The target is a DUF86 domain-containing protein from Lactobacillales. Its binding site is a mostly helical surface where hydrophobic side chains lie among polar and charged ones.

Target sequence: MRSQSLETDIAYLKDMVLYLDKAVAVLDKARRYNLPLDDDMVVDSIAMNLGQVGEQLSLGKLSEEVKQKYSDRINWVQIKGFRNFIYHNYSNLNFKIVEGILKESVPKTKESLYSIIRELEGEL

The starting design is a 65-residue minibinder: GEEERKKLAKEIVNDMIAELFAAAHYVVKHPEEIEERLGVDPEELAKKIKAVILKLYALRVKISE

Structure prediction before any mutation:
Amino acid sequence: MRSQSLETDIAYLKDMVLYLDKAVAVLDKARRYNLPLDDDMVVDSIAMNLGQVGEQLSLGKLSEEVKQKYSDRINWVQIKGFRNFIYHNYSNLNFKIVEGILKESVPKTKESLYSIIRELEGEL
Amino acid sequence: GEEERKKLAKEIVNDMIAELFAAAHYVVKHPEEIEERLGVDPEELAKKIKAVILKLYALRVKISE
Repeated sequence: MRSQSLETDIAYLKDMVLYLDKAVAVLDKARRYNLPLDDDMVVDSIAMNLGQVGEQLSLGKLSEEVKQKYSDRINWVQIKGFRNFIYHNYSNLNFKIVEGILKESVPKTKESLYSIIRELEGEL
Repeated sequence: GEEERKKLAKEIVNDMIAELFAAAHYVVKHPEEIEERLGVDPEELAKKIKAVILKLYALRVKISE
């Protein structure tokens, strides 16, 4: 039994991809305008967008049915926990750590999200 | 080669990060069990786990350098 429409779940998954893309775009914009990459505004903006990815997993957003169905494909606990991790470690984040997350974690997460989106869209 | 060793080291660190996120999640979801069985403040334990996660992200950067 579905408590939420499939289209609504797909929209939340696409929002997660959007925030990942926004985080990368902040880095690209900072480089394009020759902003200091260790500037607090640059680092904070990247971190805020990365945190919004996990916000889509909050109660009332992406359904538990989708989370359970795809638990072997994507680590939902880590994505949700990452928002809390950022909140509690805000003053200790630096550009190297954030850039590392953009380079090492974001591409695989996007690939997994697209895979799930494709499967759900095929069910429509 | 050295690039393959770096890749393996990062995979190990990534696995550790994932396990620590799971541990922090468990602590938050079961605060009474943590306090009763371990005798520690669950909020402080979760905070310490997240501090280790930060150090592992920093280690991953150093492996890549």

Binder residues run from 1 to 65, so every higher number here belongs to the target. From the binder's first helix, F21 rests against target Q78, G81, F82 and F85. From its third helix, K50, I53, L54 and Y57 gather around target F85, while binder K10 and E65 form salt bridges with target E104 and K96, respectively.

Every structure here is predicted, and every outcome is inferred from those predictions rather than measured. Each trial alters the best design so far, called the template.

What happens with H to E at position 25 and R to Q at position 60? H25, in the first helix, lies against target V77. R60, in the third, leans on target E104 and hydrogen bonds to S105.

Result: The pair scores below the template. E25 still meets V77 and Q60 still meets E104, but the bond to S105 is gone. Glutamine's shorter reach may be the cost, though either change could be responsible.

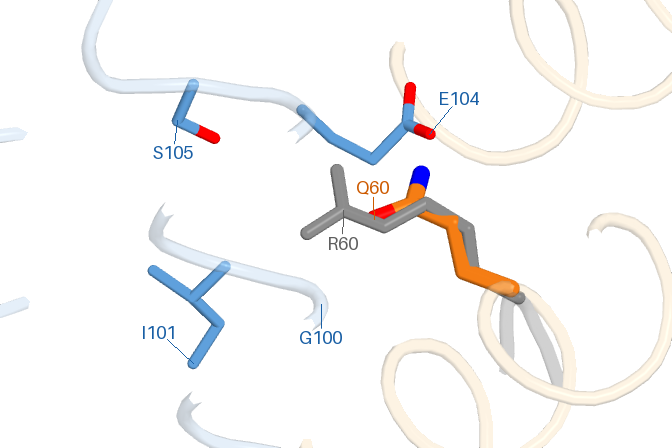
R to Q at position 60, with the old side chain in gray, the new one in orange, and target G100, I101, E104 and S105 in blue. Each close-up shows one of several predicted models, with close polar atoms joined by dashes; a bond that most other predictions lack is treated as absent in the text.

How does I to T at position 17 fare? This first-helix isoleucine only grazes target Q78.

Result: A large predicted loss. The variant cannot be placed on the target with confidence. Threonine is smaller and more polar, but the isoleucine's faint contact does not explain so large an effect.

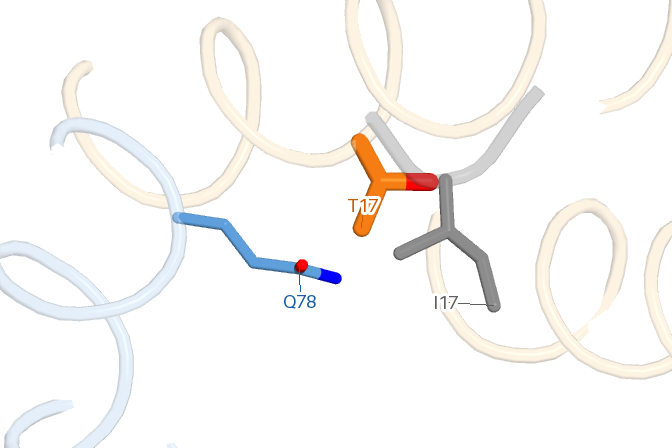
I to T at position 17, beside target Q78.

What about Y to R at position 57 with R to N at position 60? Both sit in the third helix, Y57 against target F82, F85 and I101, and R60 against E104 and S105.

Result: The variant scores far below the template and has no reliable bound position. A charged arginine probably suits that hydrophobic patch less well than an aromatic ring, although the change at 60 may contribute.

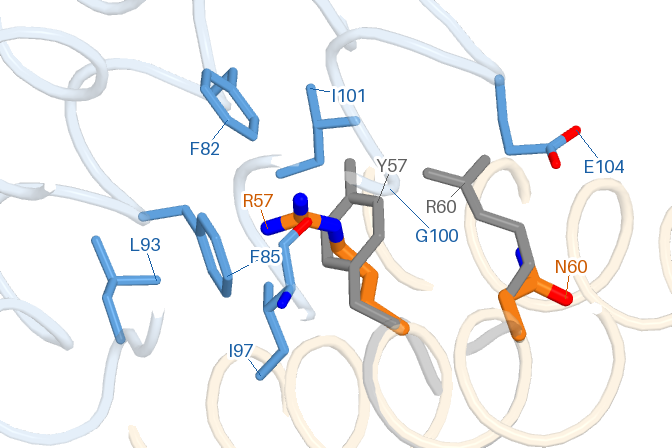
Y to R at position 57 and R to N at position 60, laid onto the earlier design's pose near target F82, F85, I101 and E104.

What does H to D at position 25 do? The histidine's partner is target V77.

Result: A predicted gain, and the design with D25 becomes the template. Aspartate is smaller and negatively charged, yet it touches the same valine, so the contacts leave the gain unexplained.

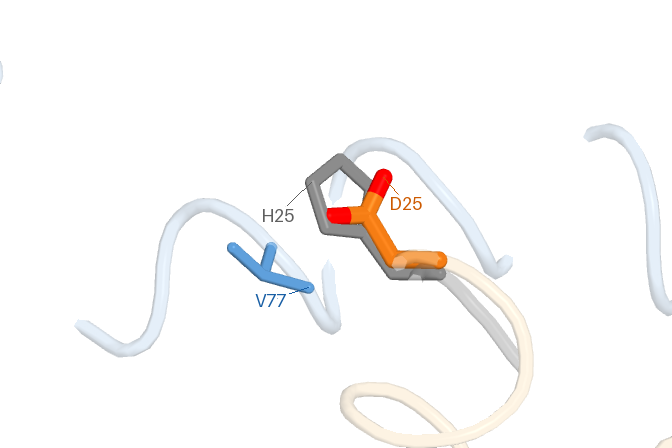
H to D at position 25, next to target V77.

What follows from S to R at position 64? At the end of the third helix, this serine hydrogen bonds to target E104 in the template.

Result: The predicted loss is large, and the binder's placement becomes uncertain. Arginine can pair with glutamate in principle, but its long side chain may not fit where a short serine makes the bond.

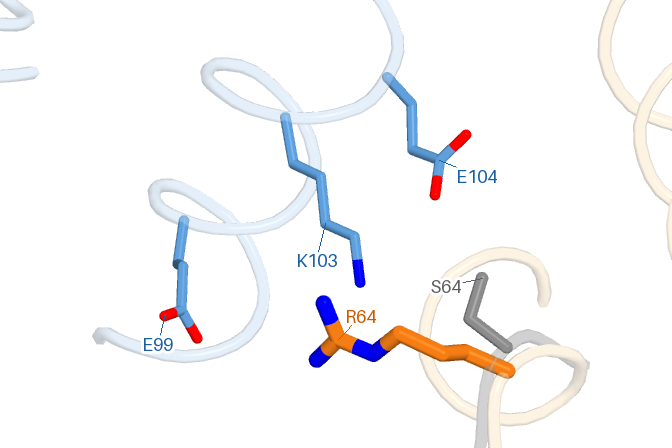
S to R at position 64, laid onto the earlier design's pose near target E99, K103 and E104.

How do E to K at position 19 and V to E at position 28 fare together? Neither first-helix residue has a consistent contact with the target.

Result: The pair scores above the template, and both changes are carried forward. K19 finds no stable partner, E28 brushes target N84, and binder K50 gains a backbone hydrogen bond with target N89. These polar contacts may help, but the credit cannot be assigned to either change alone.

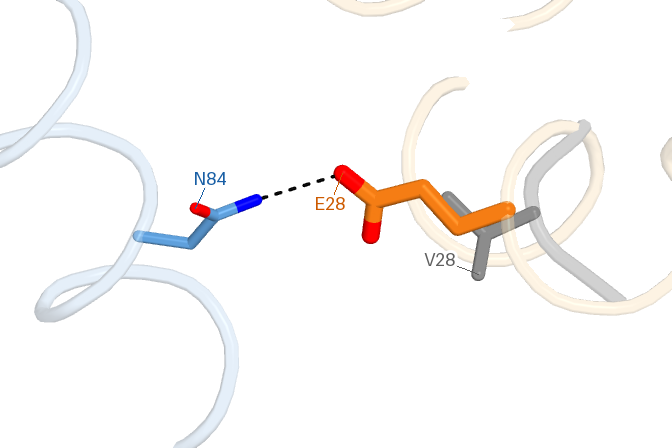
V to E at position 28, with target N84.

What comes of E to Y at position 65? The binder's last residue, just beyond the third helix, forms a salt bridge with target K96.

Result: A predicted loss. The tyrosine makes no lasting contact with the target, probably because a neutral ring cannot replace the negative charge that paired with the lysine.

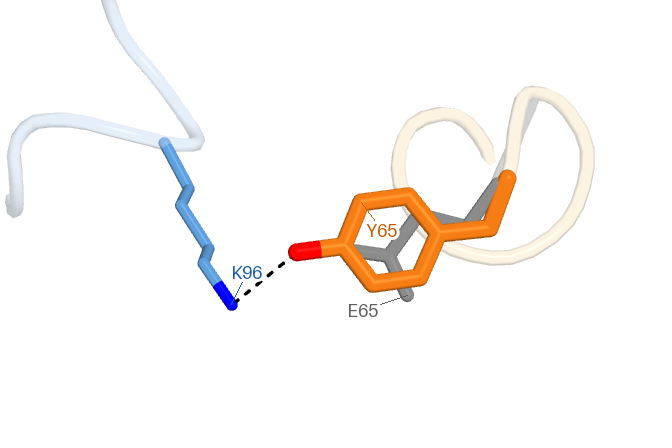
E to Y at position 65, with target K96.

What about K to Y at position 50? This third-helix lysine lies along target N84, F85 and H88 and has the backbone hydrogen bond with N89.

Result: The change brings a predicted gain, so Y50 joins the template. Tyrosine keeps the same partners and the backbone bond. Its flat ring plausibly fits against the rings of F85 and H88 better than a flexible, charged chain does.

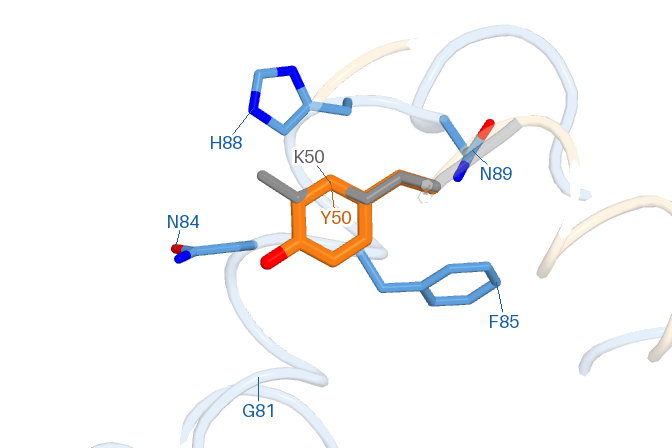
K to Y at position 50, among target N84, F85, H88 and N89.

What happens with A to G at position 51 and L to A at position 54? In the third helix, A51 skims target N89, while L54 nestles among F85, N89, N92 and I97.

Result: This variant scores below the template. G51 still skims N89, but A54 reaches only F85. The smaller side chain likely leaves a gap, and glycine may also loosen the helix.

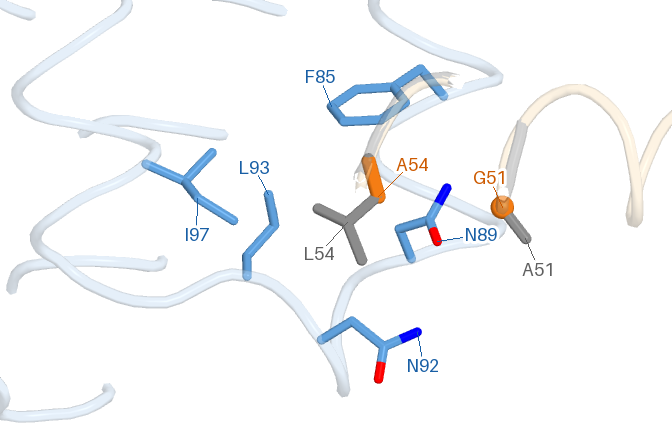
L to A at position 54 and A to G at position 51, near target F85, N89, N92 and I97.

How does the design respond to A to Q at position 18 and Y to A at position 50? A18, in the first helix, lightly touches target N75 and Q78. Y50 covers target N84, F85 and H88.

Result: There is a predicted loss. Q18 has the same light contacts, while A50 retains H88 and the backbone bond with N89 but loses N84 and F85. The missing ring is the likelier cause, though it is not tested alone.

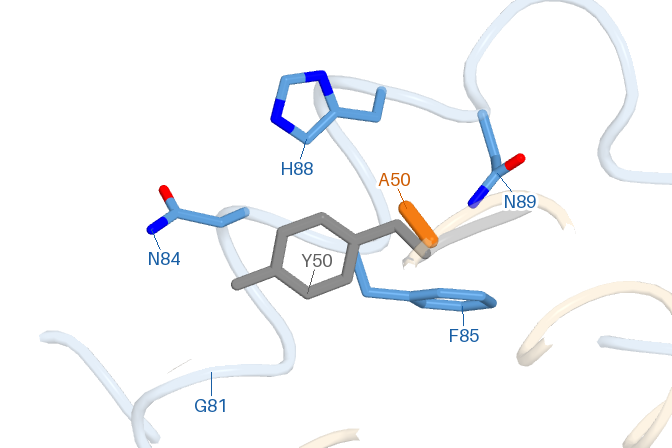
Y to A at position 50, among target N84, F85, H88 and N89.

What does I to V at position 17 do? The isoleucine still makes only a glancing contact with target Q78.

Result: The variant scores level with the template, which stays as it is. Valine keeps the glancing contact, so a slightly smaller hydrophobic residue seems acceptable. Elsewhere, binder S64 loses its hydrogen bond to target E104 at no evident cost.

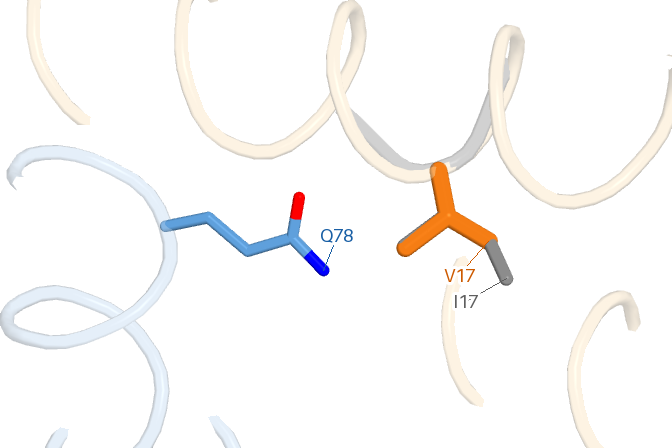
I to V at position 17, beside target Q78.

What about D to E at position 25 with Y to K at position 50? D25 meets target V77, and Y50 lies on target N84, F85 and H88.

Result: A large predicted loss, even though both new residues keep the same partners and the backbone bond with N89 survives. Restoring lysine presumably gives up the earlier benefit of the ring, and the longer glutamate may add to the cost.

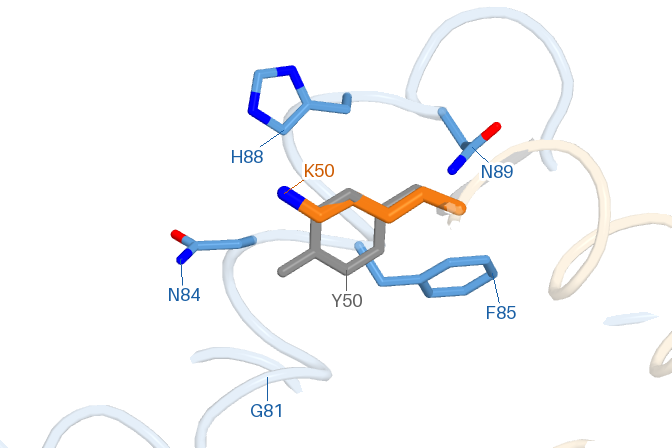
Y to K at position 50, among target N84, F85, H88 and N89.

How does F to Q at position 21 fare? This first-helix ring sits over target G81 and touches Q78, F82 and F85.

Result: It scores far below the template. Glutamine contacts V77, Q78 and G81 but neither phenylalanine, while binder R60 gains a hydrogen bond to the backbone of target G100. That new bond apparently cannot make up for the lost aromatic packing.

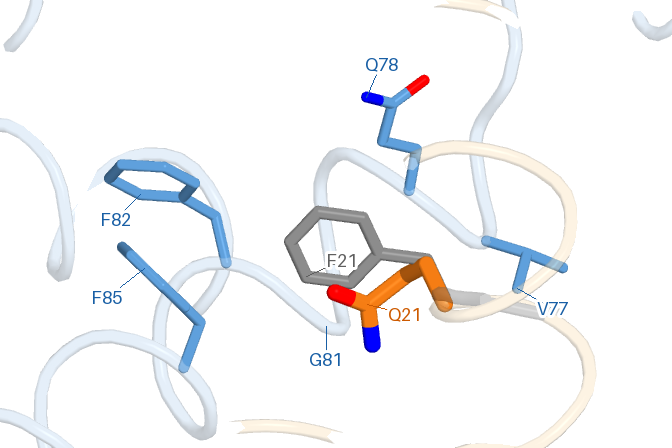
F to Q at position 21, with target V77, Q78, G81, F82 and F85.

What follows from D to A at position 25? The aspartate rests against target V77.

Result: The prediction is essentially unchanged, and the template keeps D25. Alanine only just reaches V77, which suggests that neither a negative charge nor close packing is essential here. The earlier gain may have owed more to removing histidine than to adding aspartate.

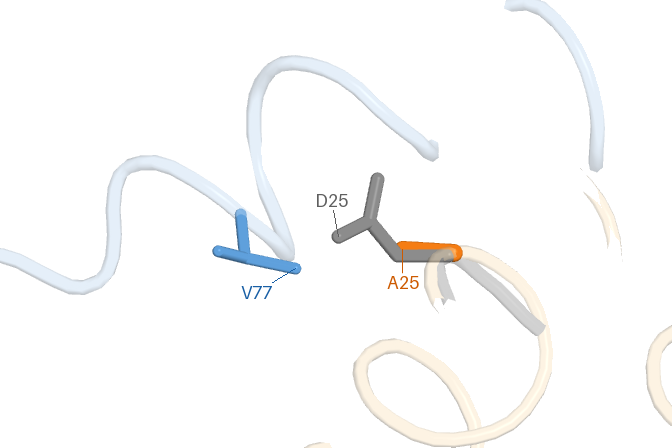
D to A at position 25, next to target V77.

What happens with I to N at position 17? The isoleucine sits at the fringe of the interface, just reaching target Q78.

Result: Neither a predicted gain nor a loss, so I17 stays. Asparagine has no persistent target contact, suggesting that the touch on Q78 is dispensable. Polarity alone therefore seems unable to explain the threonine result, which also came from an earlier template.

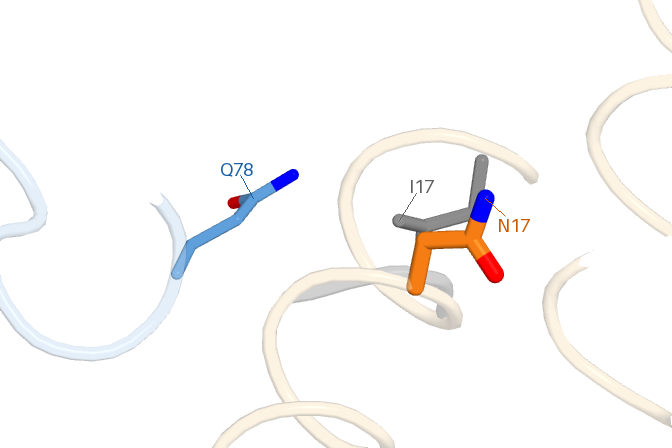
I to N at position 17, beside target Q78.

What does F to L at position 21 do? The phenylalanine spans target Q78, G81, F82 and F85.

Result: The change brings a large predicted loss. Leucine holds on to G81 and F82 but misses Q78 and F85. Taken with the glutamine result, this suggests that the position needs the breadth of a ring as well as hydrophobicity, perhaps to fill the space above the target's glycine.

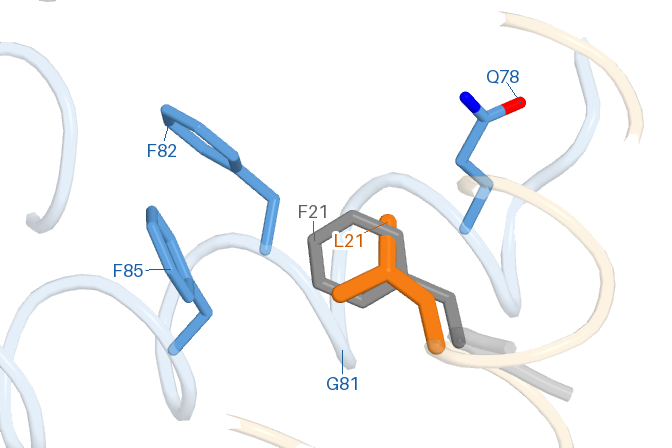
F to L at position 21, with target Q78, G81, F82 and F85.

How do I to L at position 17 and L to Q at position 54 fare? I17 grazes target Q78, and L54 contacts target F85, N89, N92 and I97.

Result: Together they score below the template. L17 still grazes Q78, while Q54 loses N92 and keeps the rest. A polar amide is probably a poorer neighbor for F85 and I97, although an effect from position 17 cannot be excluded.

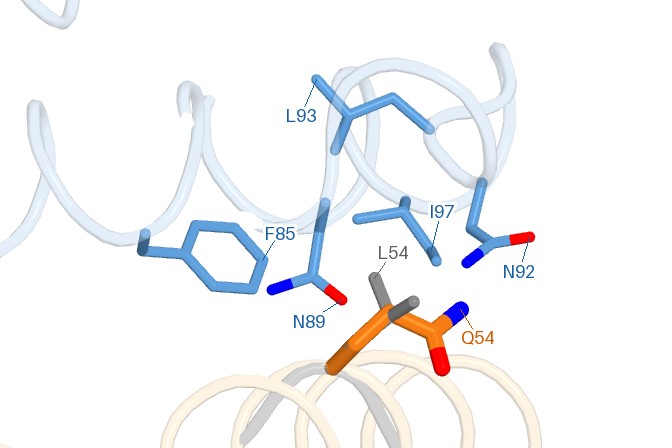
L to Q at position 54, among target F85, N89, N92 and I97.

What comes of A to S at position 18? The alanine makes faint contact with target N75 and Q78.

Result: The two designs score about the same, and the template retains A18. Serine forms a hydrogen bond to N75, but at the edge of an interface such a bond may merely replace one to water.

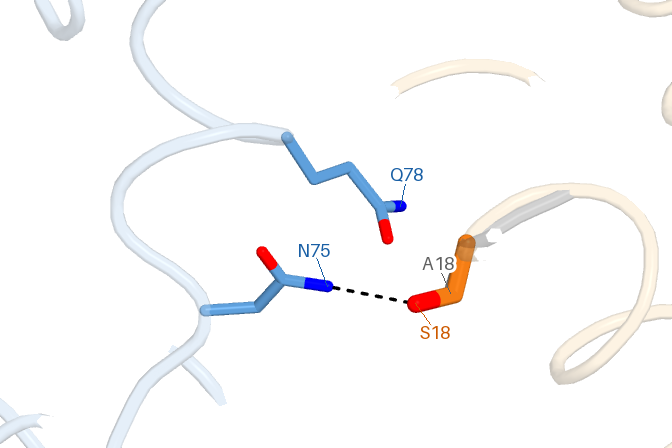
A to S at position 18, near target N75 and Q78.

What about D to Y at position 25 with L to T at position 54? D25 touches target V77, and L54 fills the space among target F85, N89, N92 and I97.

Result: The pair scores far below the template. Y25 still meets V77. T54 keeps F85 and hydrogen bonds to N89 but loses N92 and I97, and binder Y50 loses its backbone bond with N89. Reduced packing at 54 is a plausible cause, though the bulky ring at 25 could share the blame.

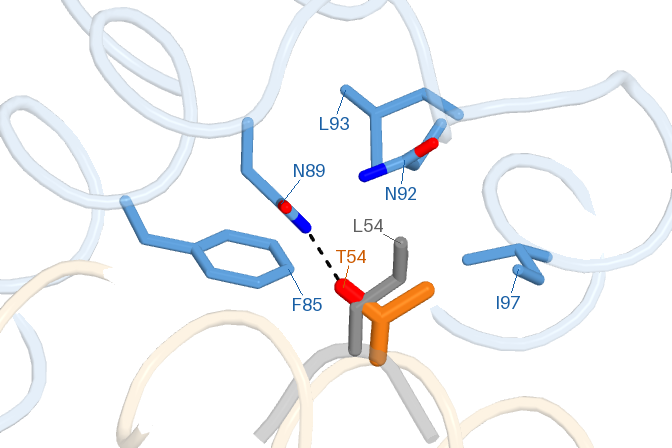
L to T at position 54, among target F85, N89, N92 and I97.

The best design overall carries E to K at position 19, H to D at position 25, V to E at position 28 and K to Y at position 50. It scores far above the starting design, and its interface is predicted with confidence.

Final sequence: GEEERKKLAKEIVNDMIAKLFAAADYVEKHPEEIEERLGVDPEELAKKIYAVILKLYALRVKISE

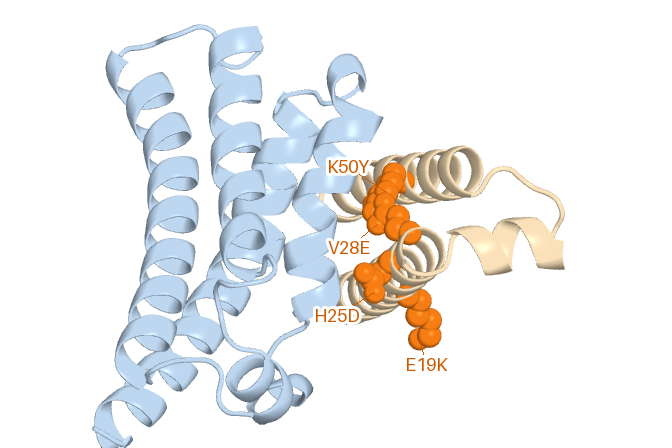
The final complex, with the target in pale blue, the binder in pale orange and the side chains that differ from the start as orange spheres.

For this target, the predictions favor a binder that surrounds target F85 and its neighbors with large aromatic and hydrophobic side chains. The clearest evidence is for phenylalanine at position 21 and tyrosine at 50. Leucine at 54 and tyrosine at 57 also appear important, though they were altered only alongside other changes. Binder I53, A58 and V61 extend the packing but were never varied.

Around that core, the favored design pairs binder E65 with target K96, places K10, R60 and S64 against target E104, and hydrogen bonds R60 to target S105 and E28 to target N84. An acidic residue at 65 and a small one at 64 look worth keeping. Position 25 does about equally well with aspartate or alanine, 18 with alanine or serine, and 17 with isoleucine, valine or asparagine.

The predictions argue against shrinking the core side chains or swapping them for polar or charged ones, and against arginine at 64, tyrosine at 65 and threonine at 17. They also favor keeping core packing over trading it for a new hydrogen bond.